Researcher: The target is the focal adhesion kinase targeting (FAT) domain: MGELLTASANTKIEGTQKLLNKDLAELISKMRLAQQNAVTSLSEECKRQMLTASHTLAVDAKNLLDAVDQAKVLANLAHPPAE

The starting binder is: SSSISDRFSSFRSSLSSGSSYSPASFEAQEEAERRLREKVDKVMEAIREENIEELEEFAEELVEDIFELVELLLN

The two are predicted to dock like this:
């Protein structure tokens, strides 16, 4: 039972980490495009895409924090603290 | 070229090392979590204001705070 809870928490954290890898790759791509197009007619669209990629990364970082909080709750249910 | 890309390549390598979760440094993990939460808020604020200069700065710091938390979770 405790082994299944630990494995489930690790799987969720690993899934979130893989999503963060993808989000970072997207952000880097959009930042590079914005640099390349700083003085072209595409500048505003590239900046908008960079804003969107940044938002996605921040949301997924919050989801990582939530996954960590959930893992702590599950760990406390299995091994309750003295207080 | 982007320093964020170089830092994330190291982060990706750490993820594939297969380290298990360890709460040995509970206080350091709690501080890293609080810092990451604050940085998420700052990035969201910069997005709302469409402040590109602050967004680039805070997004880099966000990535650093993510690296720190993940390293603590895997070690």
């Amino acid at each position: 039972m405790g082994e299944l809870l630990t494995a489930s928490a690790n799987t969720k954290i690993e899934g979130t980490q893989k999503l963060l890898n993808k989000d970072l790759a997207e952000l880097i791509s959009k930042m590079r495009l914005a640099q390349q197009n700083a003085v072209t007619s595409l500048s505003e669209e590239c900046k908008r895409q960079m804003l969107t990629a940044s938002h996605t990364l921040a949301v997924d970082a919050k989801n990582l924090l939530d996954a960590v909080d959930q893992a702590k709750v599950l760990a406390n249910l299995a091994h309750p603290p003295a207080e | 070229s982007s320093s964020i890309s170089d830092r994330f390549s190291s982060f990706r390598s750490s993820l594939s090392s297969g380290s298990s979760y360890s709460p040995a440094s509970f206080e350091a993990q709690e501080e890293a979590e609080r810092r990451l939460r604050e940085k998420v808020d700052k990035v969201m604020e910069a997005i709302r204001e469409e402040n590109i200069e602050e967004l680039e700065e805070f997004a880099e710091e966000l990535v650093e705070d993510i690296f720190e938390l993940v390293e603590l979770l895997l070690n």

Modeller: All structures and outcomes here are computed predictions, and real binding may differ.

Researcher: The first round is E30W+I47Q+I52M. Binder E30 forms a salt bridge with target K72, I47 packs against target S54 and H55, and I52 against target K47, M50 and L51. What happens?

Modeller: Predicted affinity decreases, and the binder has no reliable placement. Losing a charge pair while altering two hydrophobic contacts may be too much at once. The starting design stays.

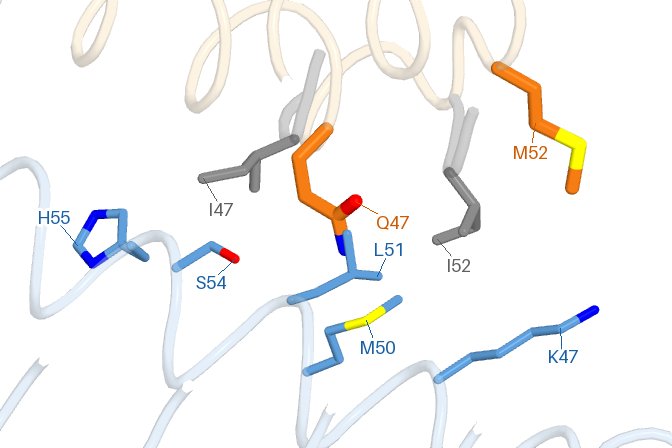
I52M and I47Q, overlaid on the earlier pose near target K47, M50, L51, S54 and H55, with old side chains gray, new ones orange and target residues blue. Dashes in these pictures mark polar contacts in a single prediction; only those that persist from model to model count as bonds in the text.

Researcher: What about R12E alone? Binder R12 rests against target N21.

Modeller: It is inferior by the score and is dropped. The pose becomes uncertain, so the starting design may depend on the long arginine's contact.

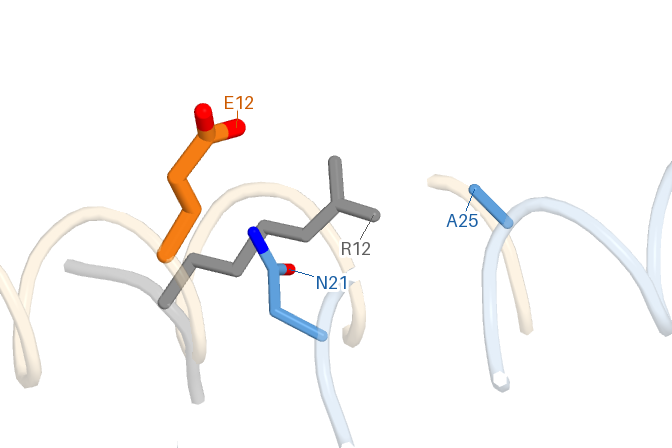
R12E beside target N21 and A25.

Researcher: In A59N, the alanine on the binder's third helix only grazes target L27.

Modeller: Predicted affinity increases greatly. N59 packs against target L27 and M31 and hydrogen-bonds to S54, while binder R37 gains a salt bridge to target D66. Asparagine probably fills space that alanine left empty while finding a partner for its polar amide. This becomes the best design so far.

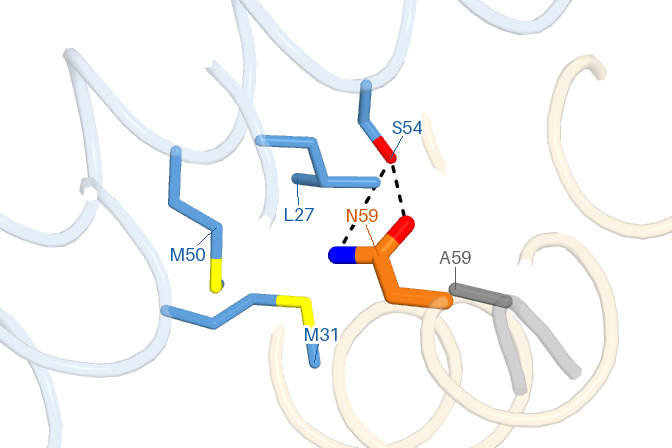
A59N among target L27, M31, M50 and S54.

Researcher: Next is F11Y+L36N+L62Y. Binder F11 touches target N21 and L24, L36 touches target A61 and L65, and L62 touches target L57 and A58.

Modeller: The variant is far inferior by the score, with no dependable pose, and is discarded. All three changes put polar groups at largely hydrophobic contacts, where burying them is probably costly.

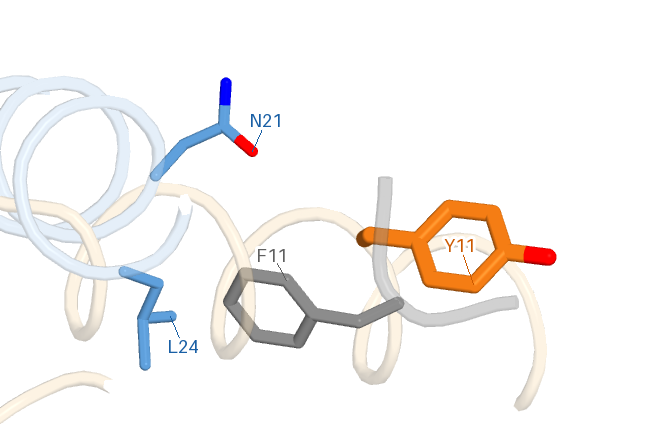
F11Y, overlaid on the earlier pose beside target N21 and L24.

Researcher: And F8Y+R37W+E60Y? Binder F8 lies against target L24, A25 and I28. R37 touches target L65 and pairs with D66 and D69, while E60 brushes target M31.

Modeller: Predicted affinity decreases sharply, so none is kept. Y8 retains its packing and adds a hydrogen bond to target N21, W37 contacts target K62 and L65, and Y60 packs against target M31. Both of R37's salt bridges vanish, a plausible cause, though the changes aren't separated.

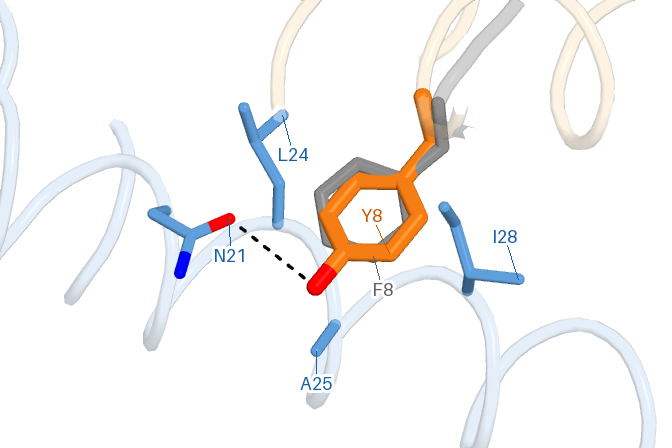
F8Y near target N21, L24, A25 and I28.

Researcher: How does L15I+E30N+L62F fare? Binder L15 contacts target N21, E30 pairs with target K72, and L62 sits against target L57 and A58.

Modeller: The score is about the same, and the best design so far stands. I15 pulls back from target N21, and N30 trades the salt bridge for a hydrogen bond. F62 additionally reaches target A61, which binder I66 loses, so the packing may simply be redistributed.

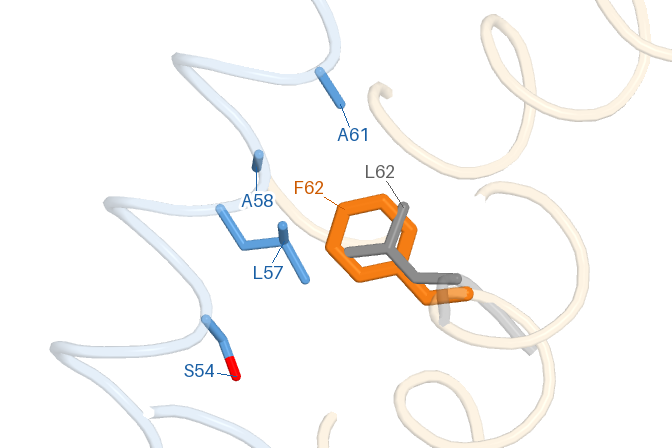
L62F beside target S54, L57, A58 and A61.

Researcher: Then R12S+E30L+I66V. Binder R12 now only skims target N21, E30 pairs with target K72, and I66 meets target L24, L57 and A61.

Modeller: Predicted affinity holds level, and nothing is adopted. S12 has no steady contact and L30 hardly reaches target K72, suggesting that this salt bridge is dispensable. The smaller V66 packs against target L20 and L24, and binder L69 picks up target L64, perhaps compensating.

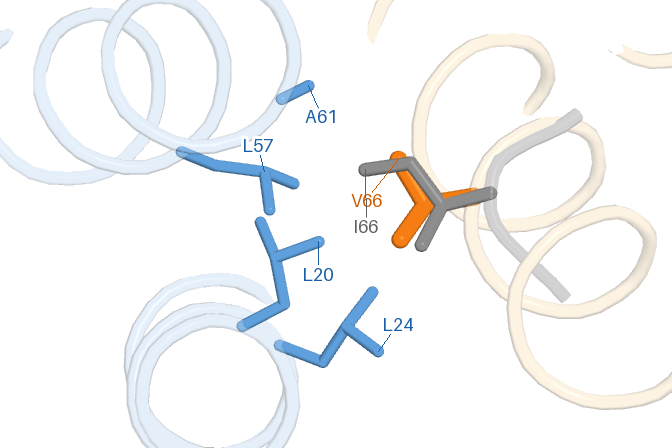
I66V among target L20, L24, L57 and A61.

Researcher: What of Q29E+I52Q+E56I? Binder Q29 lightly touches target V68 and K72, I52 packs against target K47, and E56 against target M50.

Modeller: By the score it is much inferior, so it is set aside. E29 stays marginal, Q52 touches target K47 and M50, and I56 loses steady contact. These modest shifts don't explain so large a drop.

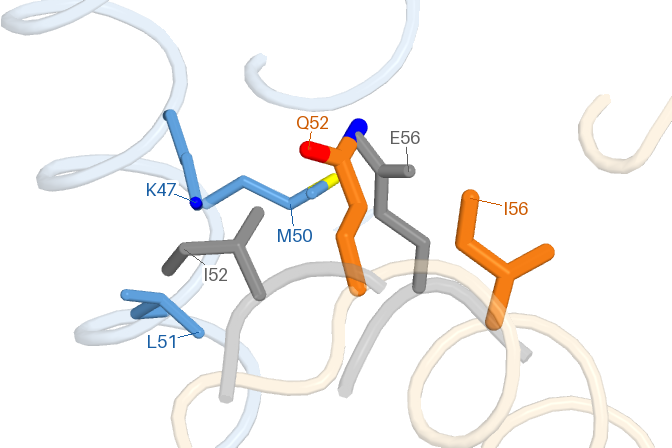
I52Q and E56I near target K47, M50 and L51.

Researcher: Now R12E+V63I+V70Q. Binder R12 grazes target N21, V63 contacts target L24, and V70 contacts target Q17.

Modeller: This is superior by the score and becomes the best design so far. I63 reaches both target L24 and L27, and Q70 hydrogen-bonds to target N21. Fuller packing and a matched polar group could both help, but neither is isolated. E12 makes no steady contact. Unlike earlier, it is tolerated, perhaps because the interface no longer relies on R12.

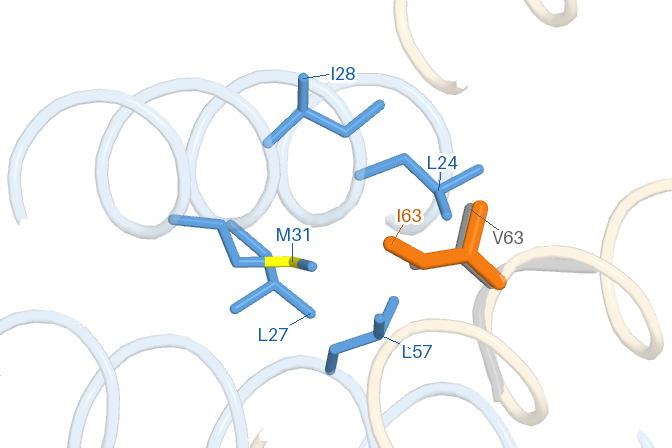
V63I among target L24, L27, I28, M31 and L57.

Researcher: Does S16E matter? Binder S16 has no lasting contact with the target.

Modeller: Predicted affinity is essentially unchanged. The glutamate finds no partner either, and the serine stays.

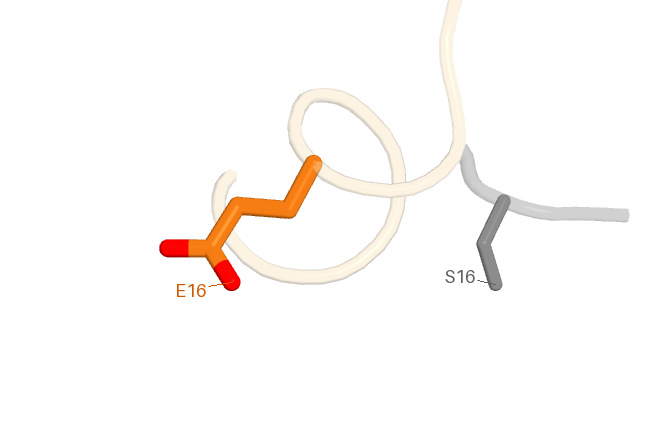
S16E, with the old binder overlaid on the new pose and no target residue close enough to draw.

Researcher: In S5E+M44E+E56F, binder S5 has no steady partner, M44 covers target H55, A58 and V59, and E56 touches target M50.

Modeller: It comes out about even and isn't retained. E5 forms a salt bridge with target R32, and E44 with target K62. F56 spreads over target M31, A34, Q35 and M50. Those gains may be offset by losing M44's packing and the contacts of binder L36 and L62 with target A61 and A58.

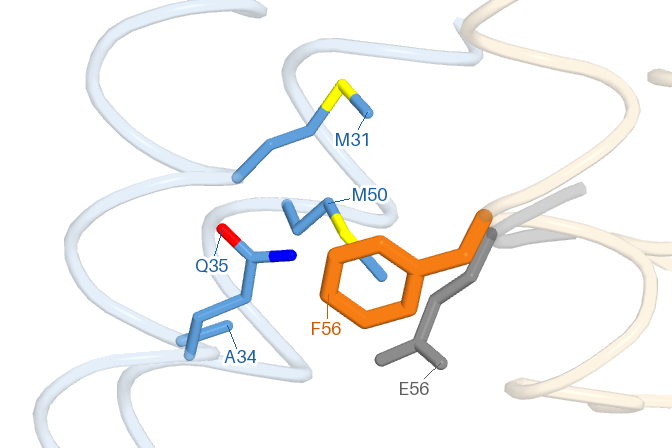
E56F against target M31, A34, Q35 and M50.

Researcher: And E60L, where the binder's glutamate just brushes target M31?

Modeller: The score hardly moves, so E60 remains. Leucine does pack against target M31, but one extra contact at the margin appears to be worth little.

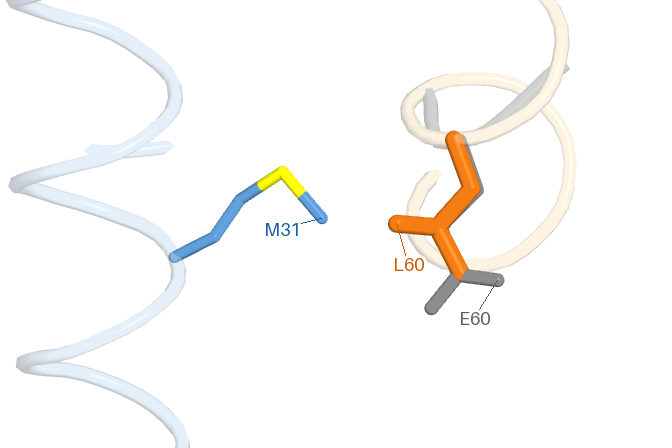
E60L beside target M31.

Researcher: Next comes F8L+S9D+I47V. Binder F8 and S9 have no stable target contact in this design, while I47 packs against target L51, S54 and H55.

Modeller: Predicted affinity stays similar, and the changes are left behind. L8 meets target I28, M31 and R32, and binder D9 and E12 both pair with that arginine. The shorter V47 loses target S54. The first helix's gains may be small, or cancelled by weaker packing elsewhere.

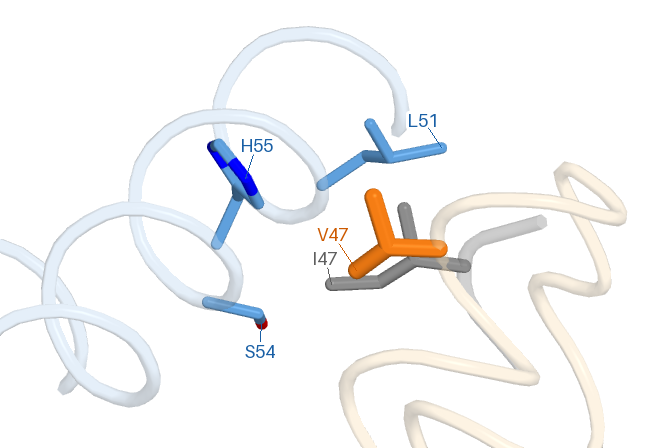
I47V near target L51, S54 and H55.

Researcher: What does E33L+V40T+M44Q do? Binder E33 touches target L65 and pairs with K72, but sits near the like-charged D69. V40 contacts target A58, and M44 contacts target H55, A58 and V59.

Modeller: Predicted affinity decreases, and the variant is dropped. L33 packs against target L65 and V68, shedding both the repulsion and the salt bridge. T40 and Q44 only skim the surface around target A58, and binder L36 and I66 lose target A61. Looser hydrophobic packing is a likely contributor.

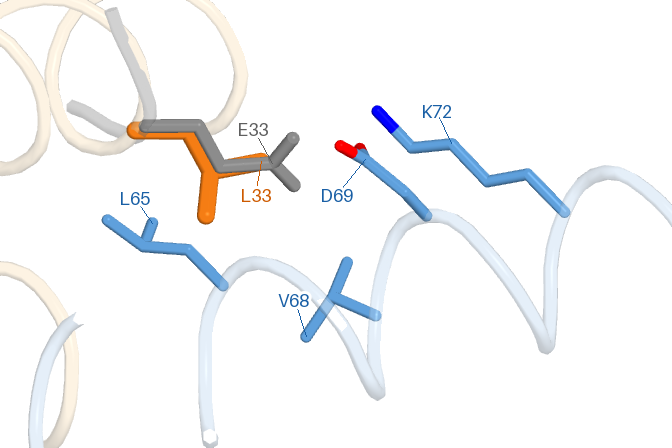
E33L near target L65, V68, D69 and K72.

Researcher: What about E71A? Binder E71 makes no regular contact with the target.

Modeller: There is no real difference by the score. Alanine makes none either, as fits a position outside the interface, and E71 is kept.

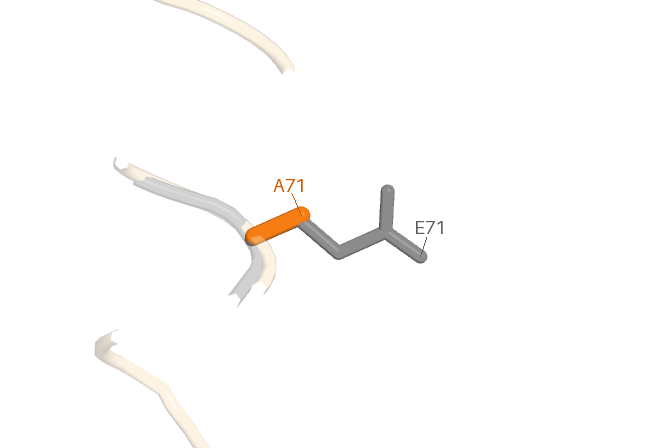
E71A, with no target residue close enough to draw.

Researcher: Then M44E+E56F+F58H. Binder M44 lies against target H55, A58 and V59, E56 against target M50, and F58 has no steady target partner.

Modeller: Predicted affinity is about level, leaving the best design so far in place. E44 again pairs with target K62, F56 covers target M31, A34, Q35 and M50, and H58 stays off the interface. The same exchange of packing for new contacts seems to balance out again.

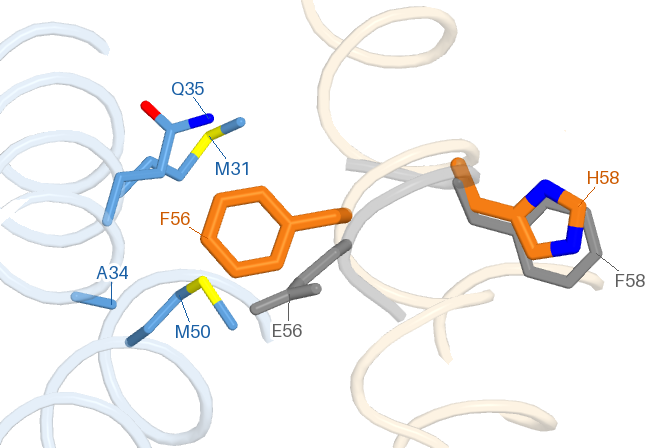
E56F and F58H, with target M31, A34, Q35 and M50.

Researcher: And F8L alone, where the binder's phenylalanine lacks a steady contact?

Modeller: It scores much the same and isn't adopted. L8 packs against target I28, M31 and R32, so this added contact by itself seems to bring little.

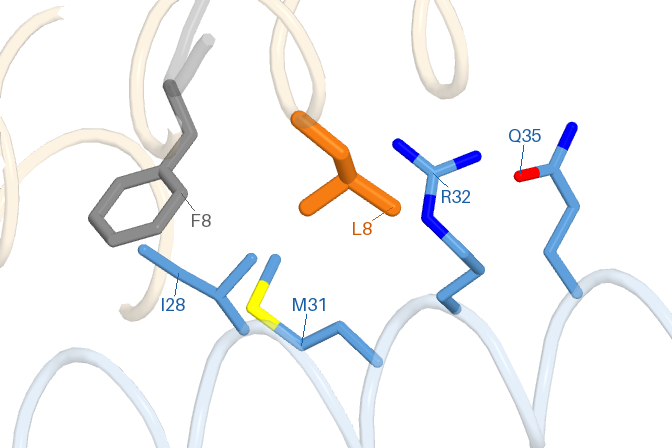
F8L near target I28, M31, R32 and Q35, with the old binder overlaid on the new pose.

Researcher: Which design is best overall?

Modeller: The one carrying R12E+A59N+V63I+V70Q, which is far superior to the start by the score and has a confidently predicted interface.

Its sequence is: SSSISDRFSSFESSLSSGSSYSPASFEAQEEAERRLREKVDKVMEAIREENIEELEEFNEELIEDIFELQELLLN

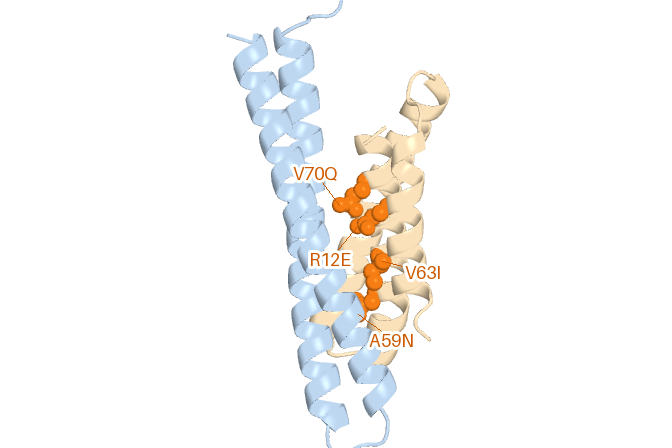
The final complex, with the target pale blue, the binder pale orange and side chains that differ from the start as orange spheres.

Researcher: What does this target want from a binder?

Modeller: The predictions favor hydrophobic packing from the binder's second and third helices. Binder L36, V40, M44 and I47 follow the target surface from L65 through A58 to L51, while L62, I63 and I66 cover target L20, L24, L27, L57, A58 and A61.

They also favor polar side chains with a definite partner. The clearest is binder N59, bonding to target S54. Binder Q70, bonding to target N21, and R37, pairing with target D66 and D69, are supported only by combined changes.

Extra contacts at binder positions 8 and 60 bring little, and the salt bridge from binder E30 appears optional. The predictions argue against making several hydrophobic contact positions polar at once, and for caution in replacing binder R37, I52 or E56 without a compensating contact.